Reading mutations in a minibinder against a DjlA domain protein

A helical tyrosine with leucines and phenylalanines for neighbours is the landmark of this binding site. It belongs to the target, a co-chaperone DjlA N-terminal domain-containing protein from Candidatus Yanofskybacteria.

Target sequence: MENFRPVLIELFNVLGLSSPEKDRAFDIFKKYLAAELIKSLQGELPEDEQKWLAENIKSTDPTNPKVAEIKNKIAELFSENDLYDRSRIVFKKIVSNYVDFMSQGLEEEKVRKMKEIVSRV

The starting minibinder has 90 residues and meets the target with two helices: MRRRRREEEEEERREEMLEAFLEMMEDINRRINKLERKIRRLIRELRRAREEGDEERERRLKQKLEAAIVELGLLIMFKEAVAEAFAKIQ

The two are predicted to dock like this:
């Protein structure tokens, strides 16, 4: 997540968010990224691990000990390099989708700047 | 005996999963509803600031409205991701 923070800050600056507004948006985005990453991994887990994740997905708070348990379980099943590669793919996908979703209400110059930022991910 | 105990454990886990999903969706929906009400208030206040010619208040309200819309977009996409993840489990 920390590797993607500078990209998100650039995007939120284009959108004109204040520091508190950035903090709230960043918190939601972290949860969104986590959900999408879990979704992308679900079909690759052994059945017991899929059931374990389903039982422990209740909290989306990154400081919750159950979220840490989910992360540790994923780390047991997937290599660090594999998780990094998947996280980059998921991050680029969700940022691109978000920019496309928001572009309907944005000035063309803001859309162009945001798409340029996403292209560098 | 072993099969019945295993089937009971699996059913209990499925019920816990459904309950966890429903609680998460309720929380997301509460945040969305609160934010939608805030947006409606900001739109009304923005209209009033324009009618009164209060340019500084109008600018401030536009910024707050844009920020709220950004946050709402993220919540909507987060909600869709959670719903899709649950549908895959069953």
């Amino acid at each position: 997540m920390e590797n993607f923070r500078p990209v998100l800050i650039e995007l939120f600056n284009v959108l004109g968010l204040s520091s508190p507004e950035k903090d709230r948006a960043f918190d939601i985005f972290k949860k969104y990224l986590a959900a999408e990453l879990i979704k992308s991994l679900q079909g690759e887990l052994p059945e017991d691990e899929q059931k374990w994740l389903a039982e422990n997905i209740k909290s989306t708070d990154p400081t919750n000990p159950k979220v840490a348990e989910i992360k540790n379980k994923i780390a047991e099943l997937f290599s660090e390099n594999d998780l990094y590669d998947r996280s980059r793919i998921v991050f680029k996908k969700i940022v691109s989708n978000y920019v496309d979703f928001m572009s309907q209400g944005l000035e063309e110059e803001k859309v162009r700047k945001m798409k340029e930022i996403v292209s560098r991910v | 005996m072993r099969r019945r105990r295993r089937e009971e454990e699996e059913e209990e886990r499925r019920e816990e999963m459904l309950e966890a999903f429903l609680e998460m969706m309720e929380d997301i929906n509460r945040r969305i509803n609160k934010l939608e009400r805030k947006i409606r208030r900001l739109i009304r206040e923005l209209r009033r600031a324009r009618e009164e010619g209060d340019e500084e208040r109008e600018r401030r309200l536009k910024q707050k409205l844009e920020a709220a819309i950004v946050e709402l977009g993220l919540l909507i996409m987060f909600k869709e991701a959670v719903a899709e993840a649950f549908a895959k489990i069953q």

Every structure and every effect on binding here is a computer prediction, not a measurement. Each candidate is made from the parent, meaning the best design so far, and compared with it.

Is E84R predicted to be better than the parent, worse, or tied? Worse. On the binder's second helix, E84 forms a salt bridge with target K39 while lying close to the like charge of target E36. Arginine might seem a good partner for E36, but the candidate cannot be placed reliably on the target. Trading attraction to K39 for repulsion may cost more than E36 can repay.

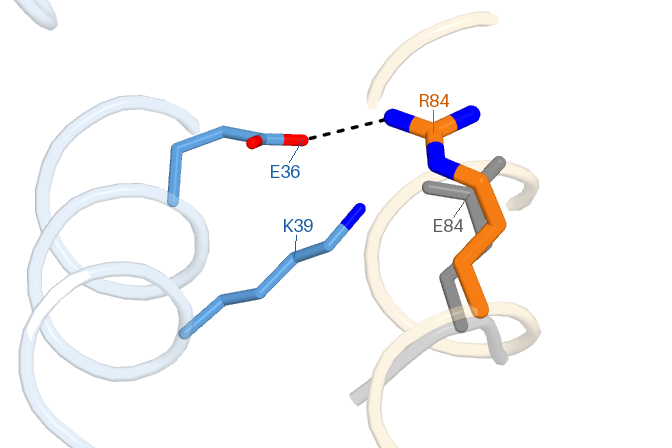
E84R is shown with the old side chain in gray, the new one in orange, and target E36 and K39 in blue. The close-ups each come from a single predicted structure, whose polar contacts are dashed; some don't hold up in repeat predictions, and the text doesn't count them.

Is the K88E candidate expected to bind less well than the parent? No, about as well, and the parent stays. Near the end of the binder's second helix, K88 rests against target K39, and glutamate does the same. Reversing the charge creates no salt bridge, which may be why it brings no gain.

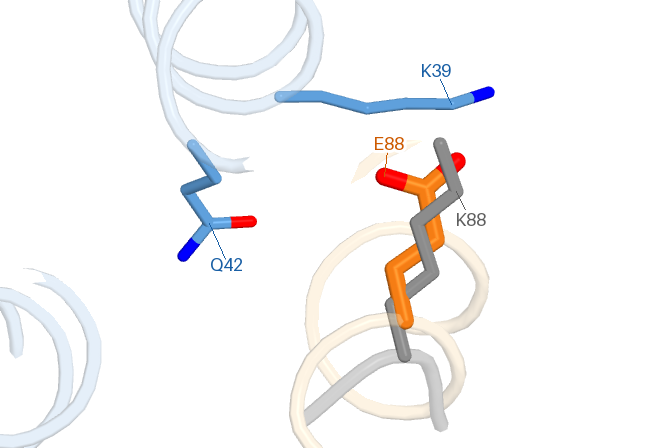
K88E is shown beside target K39 and Q42.

In your view, does M17T push predicted affinity up or down? Up, by a large margin, and this candidate becomes the parent. On the binder's first helix, M17 lies against target A54. The smaller, polar threonine instead hydrogen-bonds to target E55 through both its side chain and its backbone.

The surroundings shift too. Binder A20 and M24 now touch target E55, and binder F78 reaches target I57. Binder R13 gives up its packing and salt bridge with E55, while binder E16 no longer sits near that like charge. The gain plausibly reflects both the new hydrogen bonds and a closer fit along this stretch.

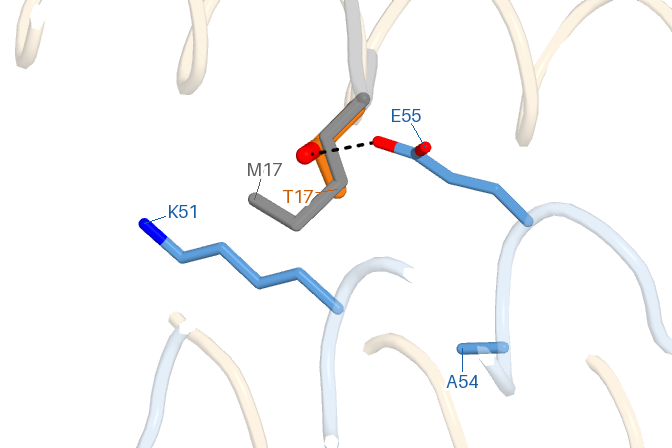
M17T is shown with target K51, A54 and E55.

Which way does R13A shift the computed affinity? Downward. In the parent, which now carries T17, R13 on the first helix forms a salt bridge with target D48. Alanine has neither the charge nor the reach for this and only grazes target E55. Binder M24 also loses E55, and binder F78 and V82 lose target I57, suggesting that the bridge helps hold the wider interface in position.

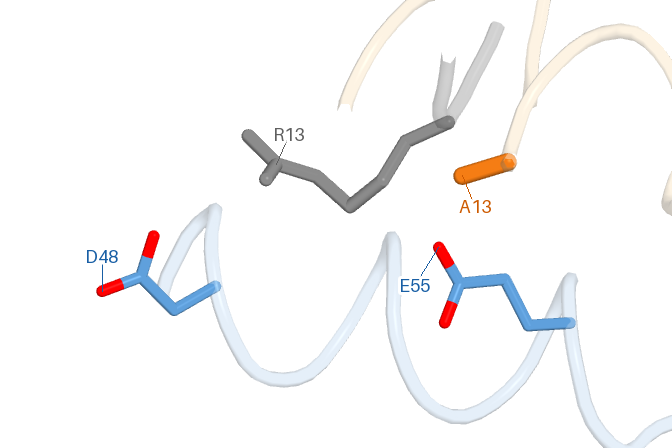
R13A is shown with target D48 and E55.

How would you tag E84Y: better, worse or tie? Far worse, by prediction. Binder E84 both leans on target K39 and pairs with its charge, whereas the tyrosine candidate finds no dependable binding position. Tyrosine removes the like charge beside target E36, but it is bulky and cannot form the salt bridge. As with arginine, losing the pairing with K39 seems to matter more.

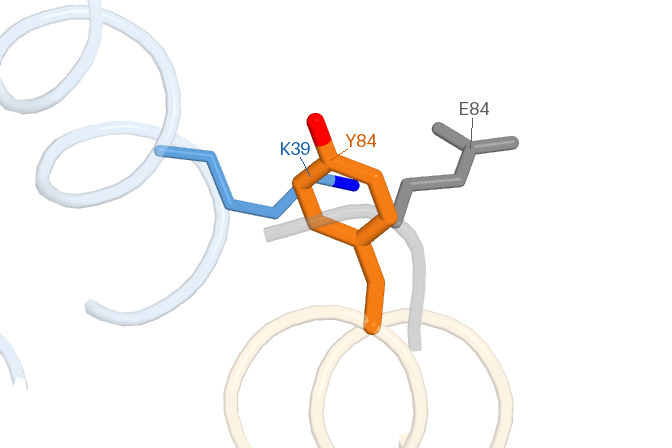
E84Y is shown next to target K39.

Does L74A weaken the modelled binding relative to the parent? Yes, greatly. From the binder's second helix, L74 nestles among target A25, I28 and Y98, the landmark tyrosine. With alanine there, the arrangement of the complex becomes uncertain. Leucine's branched hydrocarbon suits this nonpolar patch, and a lone methyl group probably leaves it unfilled.

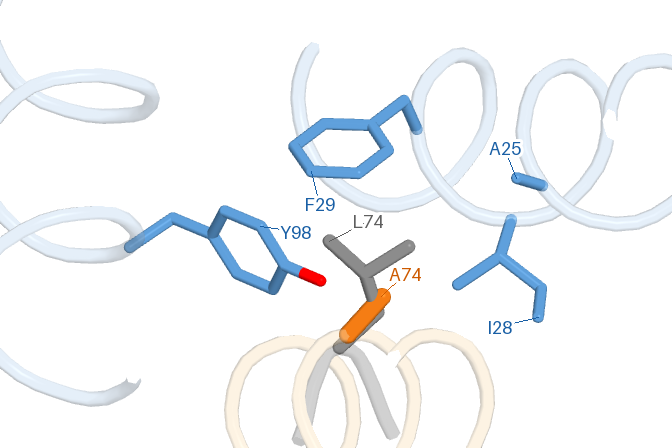
L74A is shown among target A25, I28, F29 and Y98.

Would you expect V70W to move affinity up or down? Sharply down, in the prediction. Binder V70, one helical turn from L74, touches target L15 and L17, and its backbone hydrogen-bonds to target Y98. The tryptophan candidate yields no trustworthy complex. Although tryptophan is hydrophobic, its double ring is probably too large for a spot where the helix approaches the target so closely.

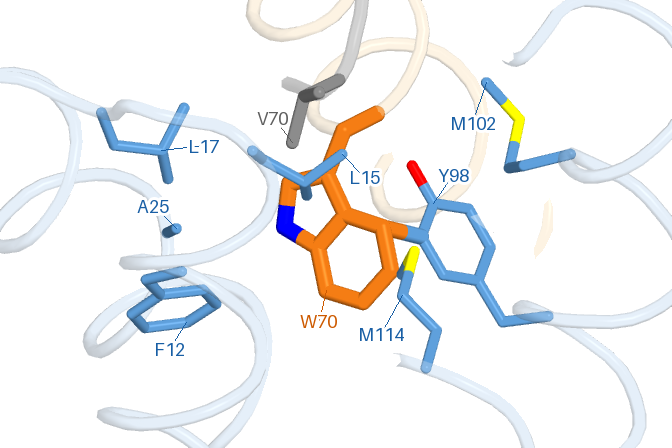
V70W is shown with target F12, L15, L17, A25, Y98, M102 and M114.

Can you predict the direction in which D27E shifts affinity? Downward, with a large computed drop. On the binder's first helix, D27 forms a salt bridge with K58 in a target loop. Glutamate keeps the charge but makes no lasting target contact. Binder F78 loses target I57 and binder F86 loses target A54 and E55, although binder I89 picks up A54. One extra methylene group apparently spoils the geometry of the charge pair.

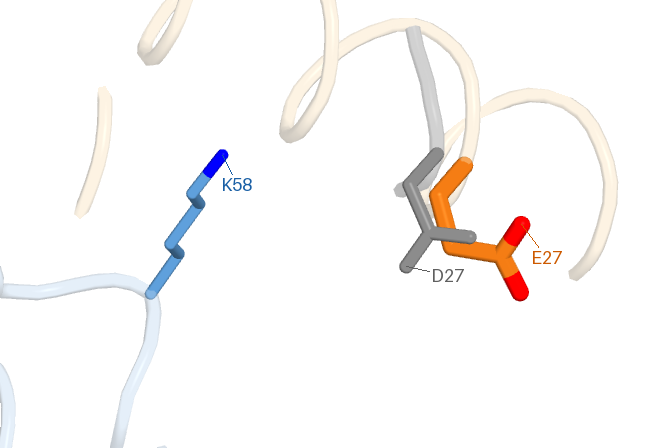
D27E is shown beside target K58.

Better, worse or tie: where does V70E fall? It is predicted to be far worse. Where the parent's valine fits against target L15 and L17, the glutamate candidate has no convincing placement. A likely reason is the cost of stripping water from a charged group and burying it among leucines with no opposite charge to meet it.

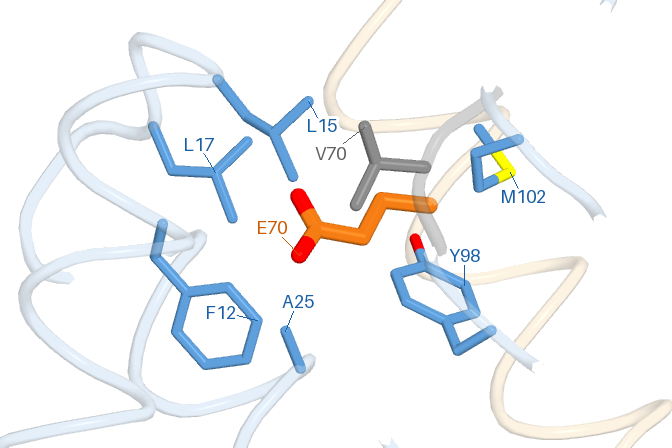
V70E is laid onto the parent's pose, with target F12, L15, L17, A25, Y98 and M102.

Should the D27N candidate bind less well than the parent? Yes, it is modelled to bind far less well. Asparagine is about the size of binder D27 but neutral, and the salt bridge to target K58 gives way to no stable contact. Binder T17 gains packing on target E55 and binder I89 on target A54, but binder A20 and M24 leave E55, and binder F78 leaves target I57. Taken with D27E, this suggests that the position needs both aspartate's charge and its length.

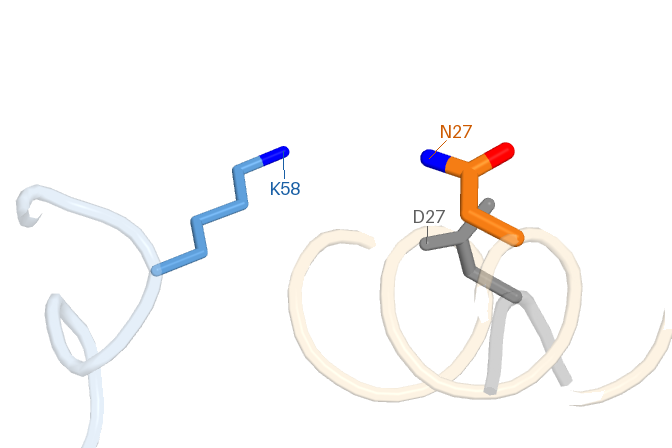
D27N is shown beside target K58.

What is your opinion of K88E on the parent carrying T17: does affinity go up or down? Down, according to the prediction. Binder K88 now lies against target Q42, whereas glutamate only brushes Q42 and K39. Binder E23 gains a salt bridge to target K58 and binder T17 packs against target E55, but binder M24 loses E55, and binder F78 and V82 lose target I57. A mutation that tied earlier now carries a cost, perhaps because this parent sits differently on the target.

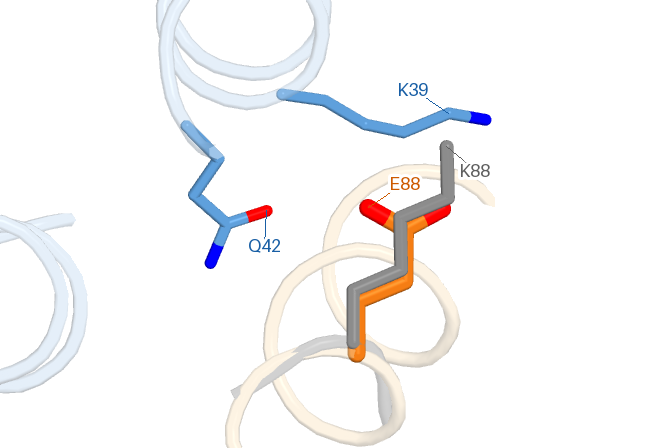
K88E is shown with target K39 and Q42.

In which direction does F78M take the expected affinity? Steeply downward. On the binder's second helix, the F78 ring contacts target K31, Y32, A35 and I57, spanning a helix and a loop. With methionine, no reliable bound arrangement emerges. A slim, flexible chain probably cannot replace the broad, rigid face of the ring, even though both are nonpolar.

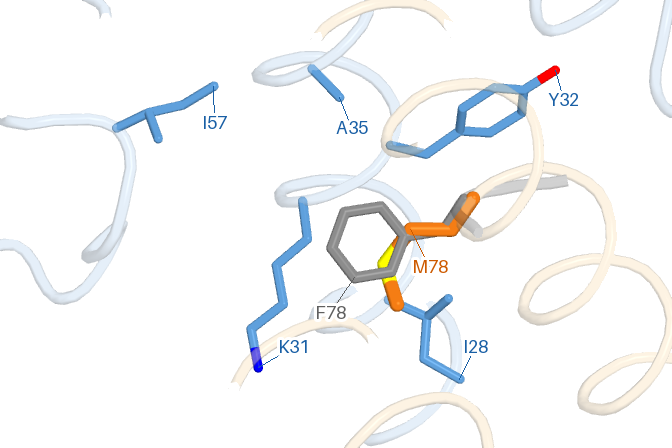
F78M is shown among target I28, K31, Y32, A35 and I57.

Which tag fits V70A: better, worse or tie? Better, as computed, and this candidate becomes the parent, carrying M17T+V70A. Alanine gives up valine's contacts with target L15 and L17 but keeps the backbone hydrogen bond to target Y98. Nearby, binder Q63 gains a hydrogen bond to the backbone of target L15, binder E66 meets target L106, and binder I69 meets target M102. A smaller side chain seems to let the helix settle closer, a reading that also fits the poor showing of bulky tryptophan and charged glutamate.

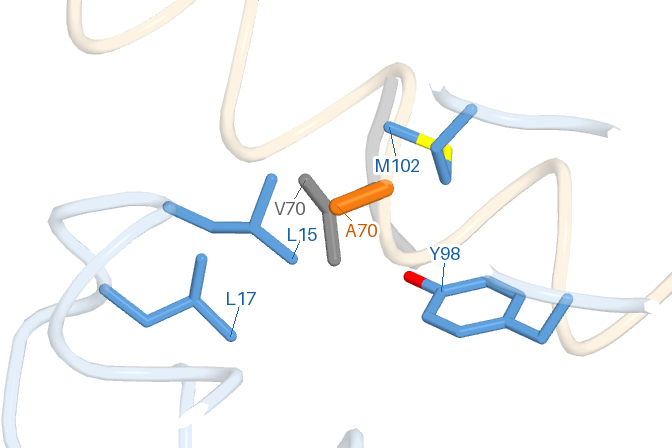
V70A is shown with target L15, L17, Y98 and M102.

Does the K88Q candidate bind less well than this new parent? No, its predicted binding is about the same, and the mutation is not carried forward. Glutamine rests on target Q42 just as lysine does, and elsewhere binder R13 gains a salt bridge with target D48. A positive charge therefore appears dispensable at binder position 88, where a neutral polar chain supplies similar contact.

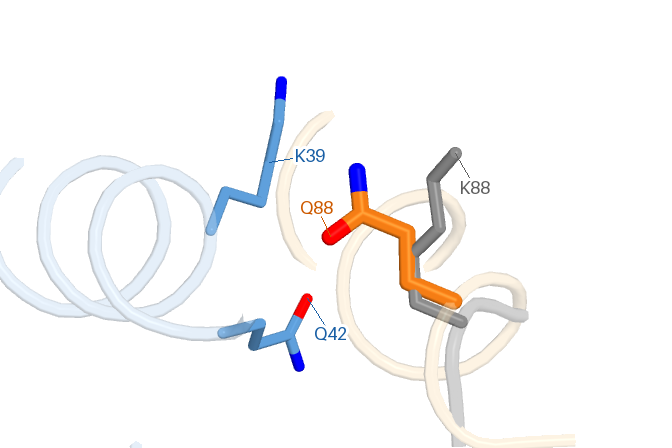
K88Q is shown beside target K39 and Q42.

With A70 in the parent, do you think E84Y pushes affinity up or down? Down, and the predicted loss is again large. This time the tyrosine can be placed against target K39, but the salt bridge is gone. Binder D27 also loses its bridge to target K58, binder A20 loses target E55, and binder F78 loses target I57, while binder I89 gains target A54. Touching K39 seems a poor substitute for pairing with its charge.

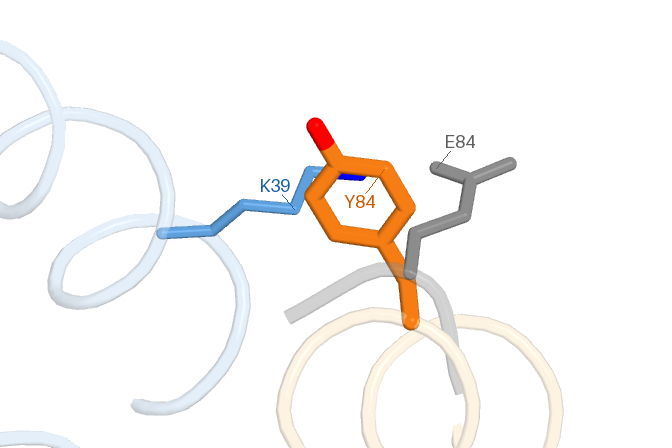
E84Y is shown with target K39.

What shift in affinity would you predict for F86W? A downward one, in the modelled complex. Late in the binder's second helix, F86 sits against target A54 and E55, while tryptophan holds no consistent contact. The larger ring may not fit the same space, though the contacts alone do not show why.

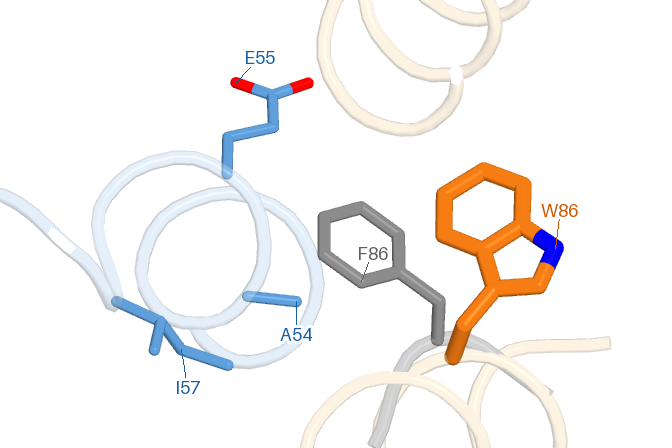
F86W is shown with target A54, E55 and I57.

The best design overall is M17T+V70A, which has a confidently modelled interface and is predicted to bind far better than the start: MRRRRREEEEEERREETLEAFLEMMEDINRRINKLERKIRRLIRELRRAREEGDEERERRLKQKLEAAIAELGLLIMFKEAVAEAFAKIQ

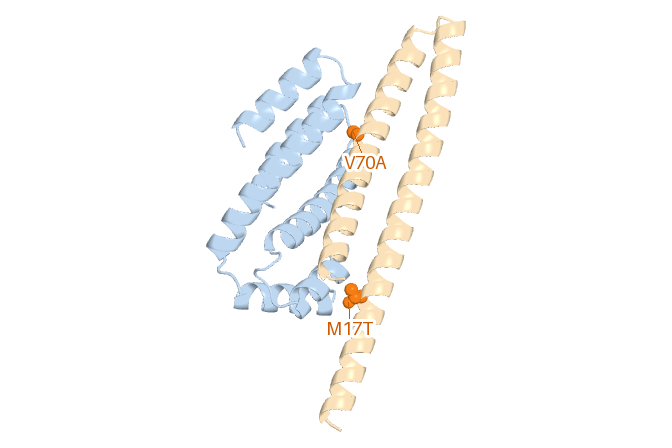
The whole final complex is shown with the target in pale blue, the binder in pale orange, and the side chains that differ from the start as orange spheres.

The predictions favor a binder whose second helix presents nonpolar side chains of well-matched size. That means leucine at 74 for the patch around target A25, I28 and Y98, phenylalanine at 78 between target Y32 and I57, and phenylalanine at 86 against target A54 and E55. At binder position 70, beside target Y98, small alanine does best of the residues tried.

Around this core they favor specific polar partners: binder T17 hydrogen-bonding to target E55, binder D27 pairing with target K58, binder E84 with target K39, and binder R13 within reach of target D48. Binder position 88 accepts lysine or glutamine, while glutamate is at best a tie. They argue against bulk or negative charge at 70, trimming 74 to alanine, trading the ring at 78 for methionine, enlarging the ring at 86, and replacing the acids at 27 and 84, even by a step as small as D27E.